# Design review: a minibinder against a DUF4258 domain-containing protein

Target, from Pseudomonadota: MSNIVALDLTCANAKQLIAEIAKDSARVFYTTHAEKRMKERKITRSQVQRCLLHGKITEGPYRDIHGKWCLTLETFSAGEPVAVVAALDKDSDGSMIIIITSY

Starting binder, 79 residues: NNEPDLSPEEARAEYERLRAQGASAEAFLRFAIHVMRQAKREGDEALMDIADDLFDQAMVRSTPRARADVTSVYLDLEQ

The two are predicted to dock like this:
């Protein structure tokens, strides 16, 4: 896939797409809310990236009102669960992942 | 922006009222939008904290499918 899938996004396709985008950490963007919650919950960007690369989808993918795909991924890191709520989008440079929150 | 501005104390009181009433995800989201717009306009960190708490309640009370829409609204406010 060269871009975000426009029609249907299965869990398997979404996981593969997310992992491909997340290989470049510069394509992973964090909302202010996500940064605040990660600081409060002591979740690092390394843990979030590991979740994007290796986690499993536990909610979604669902389209939002703007047609963007939204989902939740989970993994365990050092014996603790990490969940990441993310949206898929694109800009002039290509596909991107926006981290909404982590817990 | 026809809704009145609130002090942090007023916004916290309304948050607690909505929780006590078992308000819907939509009610929490609508109030979160109002508070976040004011918080960003004024640079008020106390209001931003309250908006974040309202957003969390909207997320928790939503079905998994509806969370995509709540997420979209939050992204619009961040941009």
């Amino acid at each position: 896939m060269s871009n975000i899938v426009a029609l249907d996004l299965t869990c398997a396709n979404a996981k593969q797409l997310i992992a491909e985008i997340a290989k470049d950490s510069a394509r992973v963007f964090y909302t202010t809310h996500a940064e605040k919650r990660m600081k409060e919950r002591k979740i690092t960007r390394s843990q979030v990236q590991r979740c994007l690369l290796h986690g499993k989808i536990t909610e979604g993918p669902y389209r939002d009102i703007h047609g963007k795909w939204c989902l939740t991924l989970e993994t365990f890191s050092a014996g603790e669960p990490v969940a990441v709520v993310a949206a898929l989008d694109k800009d002039s440079d290509g596909s991107m992942i926006i981290i909404i929150t982590s817990y | 922006n026809n809704e009145p501005d609130l002090s942090p104390e007023e916004a916290r009181a309304e948050y607690e009222r909505l929780r006590a009433q078992g308000a819907s995800a939509e009610a929490f989201l609508r109030f979160a939008i109002h508070v976040m717009r004011q918080a960003k306009r004024e640079g008020d960190e106390a209001l931003m904290d309250i908006a974040d708490d309202l957003f969390d309640q909207a997320m928790v009370r939503s079905t998994p499918r509806a969370r995509a829409d709540v997420t979209s609204v939050y992204l619009d406010l961040e941009q």

The site has a basic helical side, with target H33, K36, R37 and R41, and a strand surface, with target Y62, C70, V85, I98 and I100 alongside acidic E59 and D64. Target loops add T31, I65 and H66.

Binder helix 3 faces the basic side with D49, D52, D53 and D56, while helix 4 lies across the strands and loops. All structures and binding outcomes here are computed, not measured. Each variant mutates the current lead, initially the starting binder, and is compared with it.

## A to L at position 68, L to A at position 75

The predicted verdict on this pair is reduced binding. In helix 4, A68 rests against target Y62, D64 and C70, and L75 against target I98 and I100. The variant has no reliable pose, so crowding at 68 and lost hydrophobic contact at 75 both remain possible.

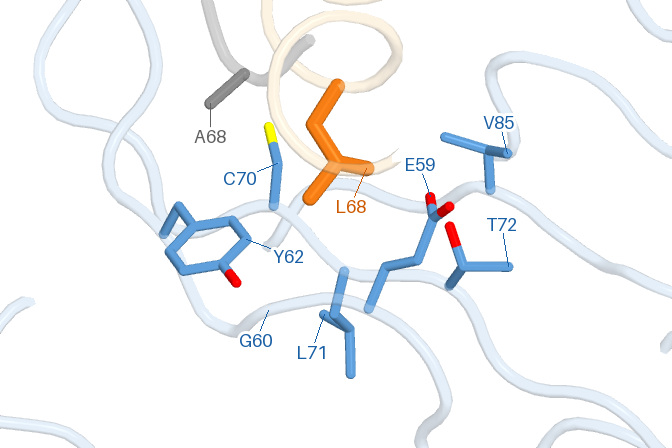
A to L at position 68 near target Y62 and C70, with the old side chain gray, the new one orange and target residues blue. These views use one predicted model apiece and draw its polar contacts as dashes; the discussion ignores those that don't recur across predictions.

## S to A at position 72

This mutation is predicted to stabilize the complex greatly and gives the new lead. S72 in helix 4 hydrogen-bonds to target D64 and H66; alanine gives up those bonds and packs against target D64 and I65. Its helix preference and lower cost of burial may outweigh the loss.

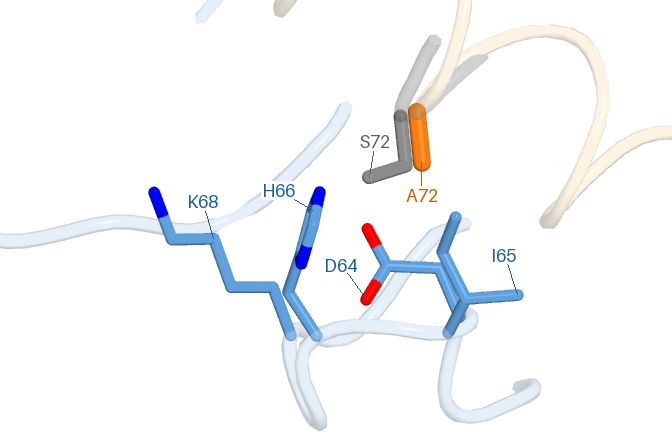
S to A at position 72 beside target D64, I65 and H66.

## R to N at position 65, Y to K at position 74

Relative to the current lead, this pair seems to strongly disfavor modelled complex formation. R65 touches target Y62, Y74 touches target T31 and H33, and both hydrogen-bond to the target backbone. The variant cannot be placed confidently, and either mutation could be responsible.

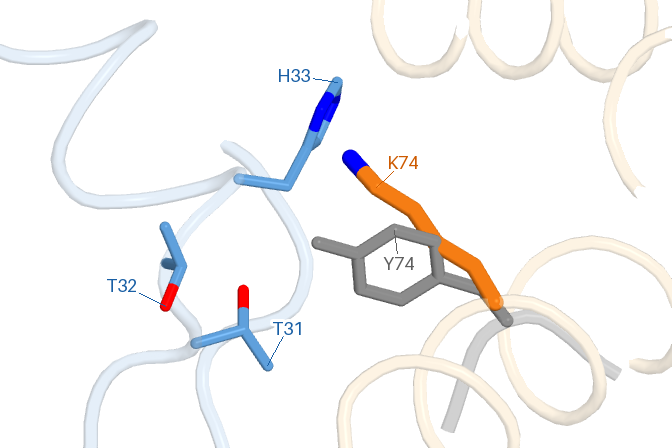
Y to K at position 74, overlaid on the earlier pose, near target T31, T32 and H33.

## A to T at position 32

This mutation appears to impair predicted binding severely. Binder A32 sits in helix 2 without a consistent target contact, and the variant has no dependable pose. Contacts offer no explanation, though branched threonine might disturb the binder's fold.

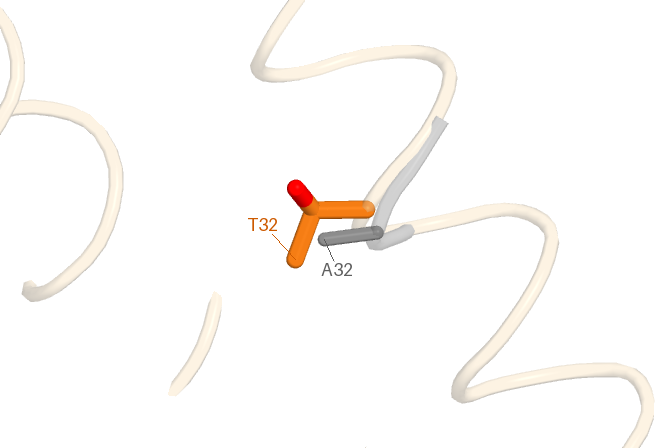
A to T at position 32, overlaid on the earlier pose, with no target residue nearby.

## F to Q at position 55, A to Y at position 72

The computed verdict on these mutations is sharply reduced binding. F55 in helix 3 meets target H33 and I100, while A72 fits against target D64 and I65. With the new pose uncertain, lost aromatic packing and excess bulk at the loop are both plausible causes.

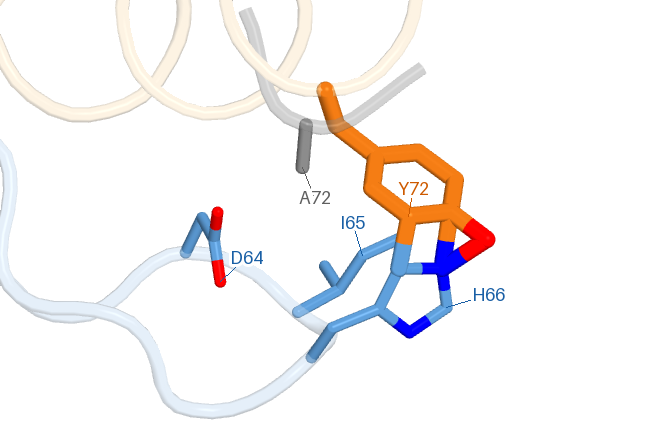
A to Y at position 72 beside target D64, I65 and H66.

## M to I at position 59, T to I at position 71, E to T at position 78

Together, these mutations are expected to destabilize the complex. Position 59 trades a glancing contact with target V85 for equally faint ones with H33 and I100, and I71 keeps the packing against target C70 and I100. T78 loses glutamate's contact with target T31 and its hydrogen bonds to T32. Shorter reach may be the cost, but polar contacts along helix 3 also shift.

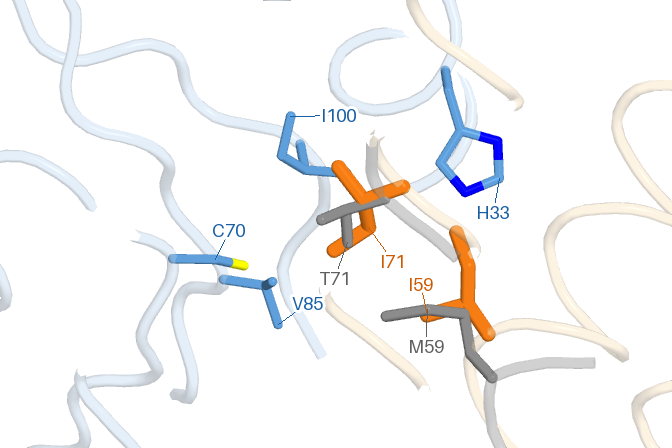
T to I at position 71 and M to I at position 59, with target H33, C70, V85 and I100.

## L to R at position 75

Against the current lead, arginine seems to disfavor the predicted complex. L75 covers target I98 and I100; R75 keeps the first, loses the second and forms a salt bridge with target D89. The charge pair apparently does not repay the lost hydrophobic packing.

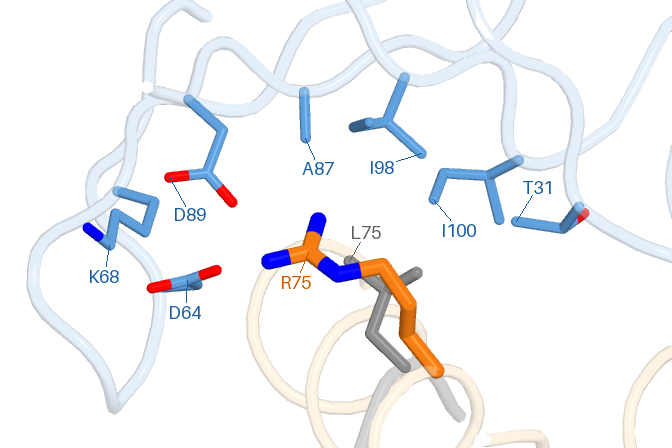
L to R at position 75 near target D89, I98 and I100.

## M to L at position 48, D to N at position 56

This pair appears to leave predicted binding about the same, and the lead stands. L48 loses a faint contact with target K36. D56 hydrogen-bonds to target H33 and forms salt bridges with R37 and R41, whereas N56 packs against the first two and hydrogen-bonds to the third. A neutral polar group may suffice, perhaps helped by a new bridge from binder D53 to target K36.

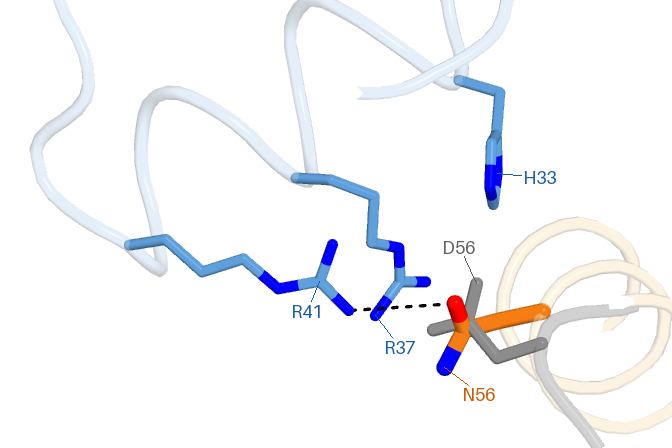
D to N at position 56 with target H33, R37 and R41.

## D to A at position 49, D to E at position 52

The modelled verdict on this helix 3 pair is reduced binding. A49 gives up a salt bridge and only grazes target K36. E52 keeps its own bridge to that lysine but loses packing against it and a hydrogen bond to target H33. Either charge at 49 or length at 52 could matter.

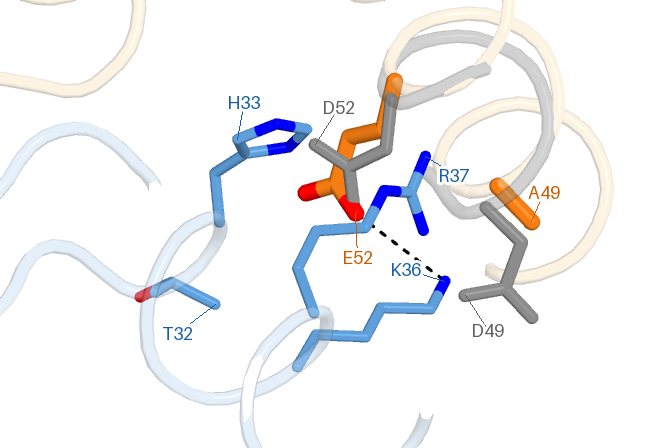
D to A at position 49 and D to E at position 52, with target H33, K36 and R37.

## E to D at position 16, Y to L at position 74, L to I at position 75

These mutations are predicted to destabilize the complex substantially. E16 in helix 1 has no regular target contact, while Y74 meets target T31 and H33, and L75 meets target I98 and I100. Reshaping both neighbors may spoil their fit, but no trustworthy pose emerges to show it.

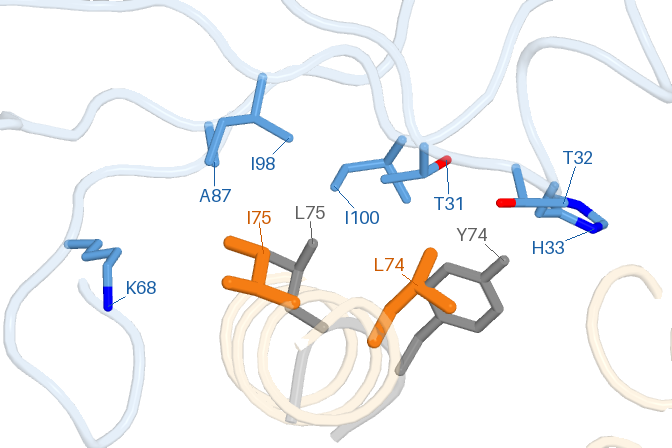
Y to L at position 74 and L to I at position 75, near target T31, H33, I98 and I100.

## D to R at position 56

Compared with the current lead, this charge reversal seems to strongly disfavor the computed complex. D56 pairs with target R37 and R41, and the variant has no reliable pose. Repulsion and added bulk are likely causes, consistent with the tolerance of small, neutral asparagine.

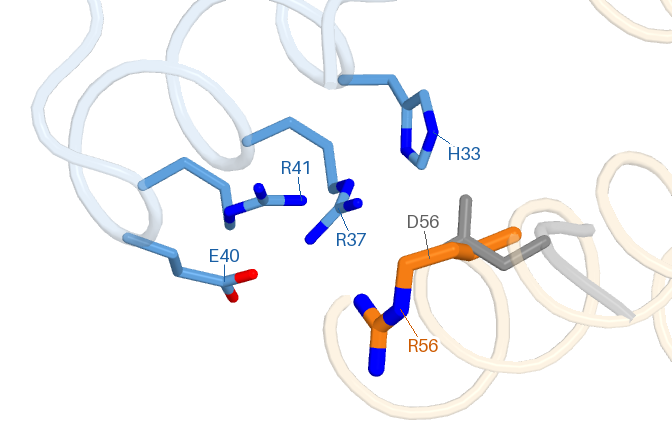
D to R at position 56 with target H33, R37, E40 and R41.

## P to L at position 64, R to Y at position 65, A to N at position 72

This trio appears to impair modelled binding heavily. In the lead, P64 touches target E59, R65 engages target Y62 and R63, and A72 meets target D64 and I65. The larger side chains at 64 and 72 may fit poorly, but the pose is uncertain and no cause is isolated.

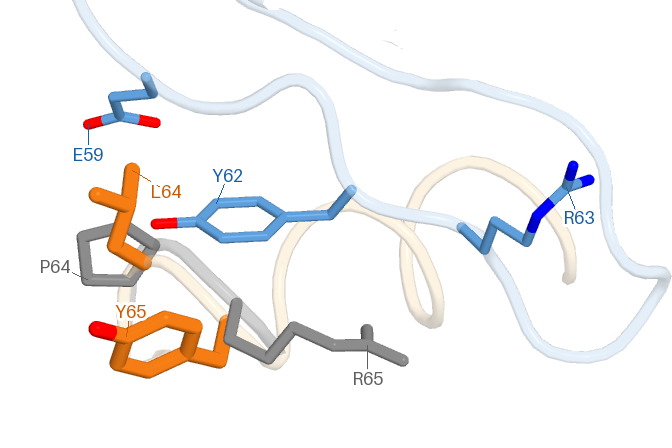
P to L at position 64 and R to Y at position 65, overlaid on the earlier pose, near target E59, Y62 and R63.

## A to G at position 46, T to V at position 71

The predicted verdict on this pair is improved binding, and both mutations carry forward. Position 46 in helix 3 has no lasting target contact either way. V71 retains threonine's packing against target C70 and I100 while replacing a hydroxyl with a methyl. That plausibly suits this nonpolar patch, although glycine may contribute.

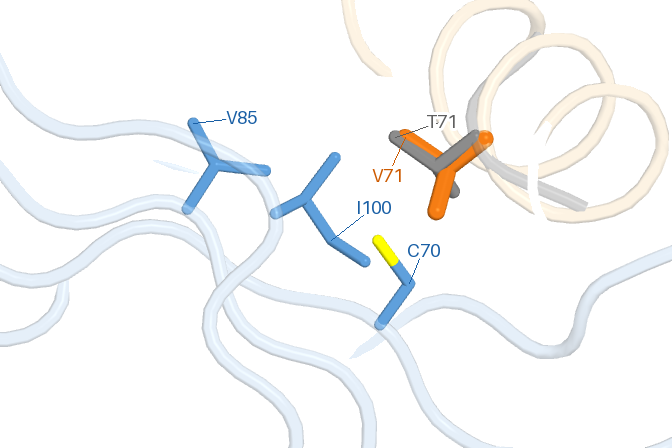
T to V at position 71 with target C70, V85 and I100.

## M to Q at position 48, A to S at position 72

These mutations are computed to destabilize the complex greatly. Q48 brushes target K36 as methionine does. S72 regains its hydrogen bonds to target D64 and H66, while binder E78 loses contact with target T31. The earlier single mutation at 72 makes serine the likelier cause.

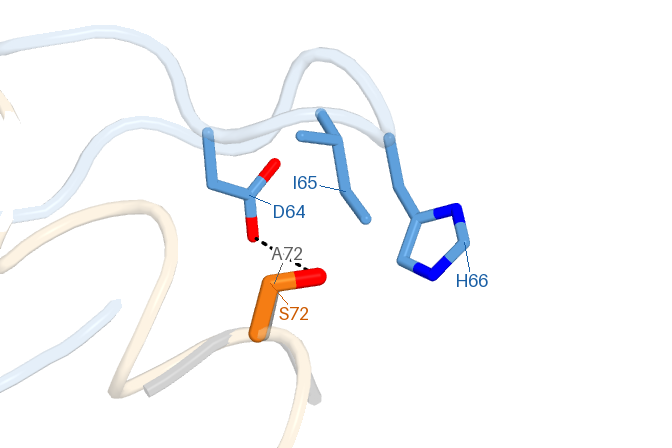
A to S at position 72 beside target D64, I65 and H66.

## Q to V at position 57

Relative to the current lead, valine seems to disfavor predicted complex formation. Neither residue consistently touches the target, so contacts leave this unexplained. Valine's low helix preference may weaken helix 3.

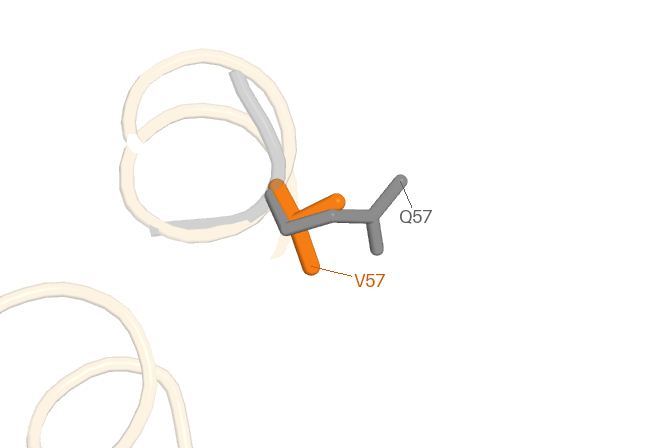
Q to V at position 57, with no target residue nearby.

## M to Y at position 59

This mutation appears to improve computed binding and joins the lead. M59 only skims target T101, whereas tyrosine packs against target V85. The ring probably lets helix 3 cover the strand surface more fully than methionine or isoleucine does. Binder A68 also trades target C70 for Y62.

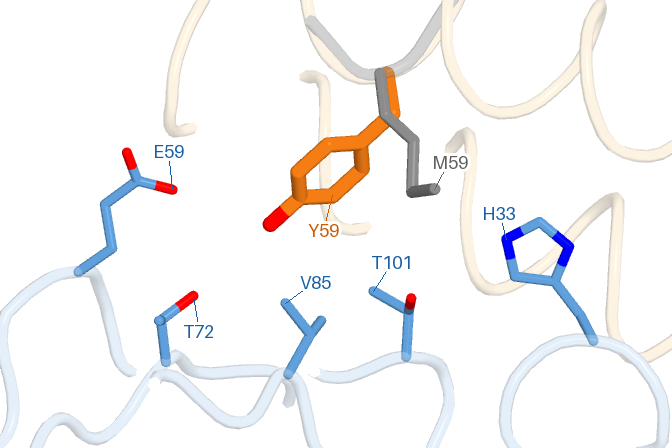
M to Y at position 59 near target V85 and T101.

## E to Y at position 3, A to P at position 68, Y to L at position 74

The modelled verdict on this trio is improved binding, and all three are kept. Loop position 3 still has no persistent target contact. P68 adds target C70 to alanine's contacts with Y62 and D64. L74 keeps packing against target H33 but loses target T31 and the hydrogen bond to the H33 backbone, which binder E78 now engages. Compact proline may fit the strands better, though no mutation is tested alone.

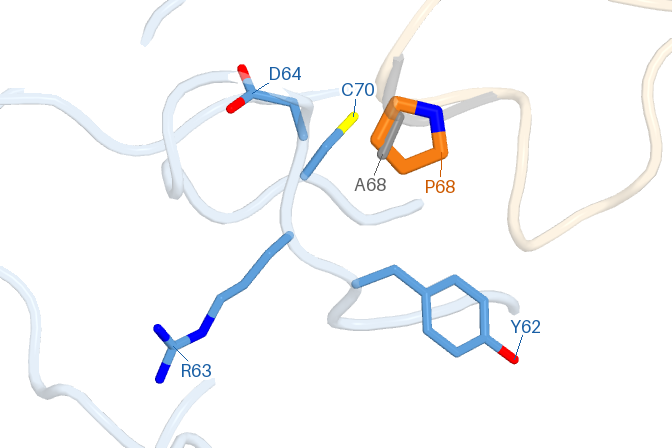
A to P at position 68 with target Y62, D64 and C70.

## R to Q at position 67

This mutation is predicted to destabilize the complex. R67 in helix 4 forms a salt bridge with target E59, while shorter, neutral glutamine holds no contact. The lost charge pair is the likely reason.

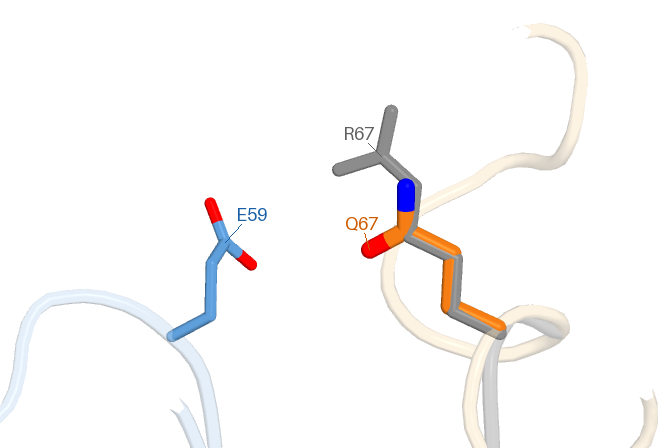
R to Q at position 67 beside target E59.

## The resulting design and what the target wants

The best design carries Y3, G46, Y59, P68, V71, A72 and L74. It has a confidently modelled interface and is predicted to bind far better than the start.

Its sequence: NNYPDLSPEEARAEYERLRAQGASAEAFLRFAIHVMRQAKREGDEGLMDIADDLFDQAYVRSTPRARPDVVAVLLDLEQ

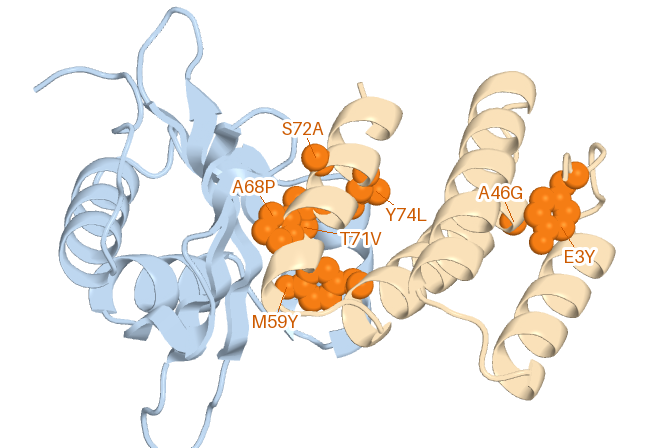
The whole final complex, with the target pale blue, the binder pale orange and the mutated side chains as orange spheres.

The predictions favor an acidic helix 3, with D49, D52, D53 and D56 facing target H33, K36 and R37, plus aromatic Y59 against target V85. Position 56 seems to tolerate a neutral amide but not arginine.

On helix 4, they favor compact nonpolar residues at 68, 71 and 72, with the clearest evidence for A72, then L74 against target H33 and L75 against target I100. Polar contacts flank these: R67 with target E59, D69 and D76 with the target's I65 and H66 loop, and E78 with the backbone of target T32 and H33.

They weigh against serine at 72 and arginine at 75, despite the polar contacts each adds, and against removing the charge at 67. Even away from the interface, threonine at binder position 32 and valine at 57 are disfavored.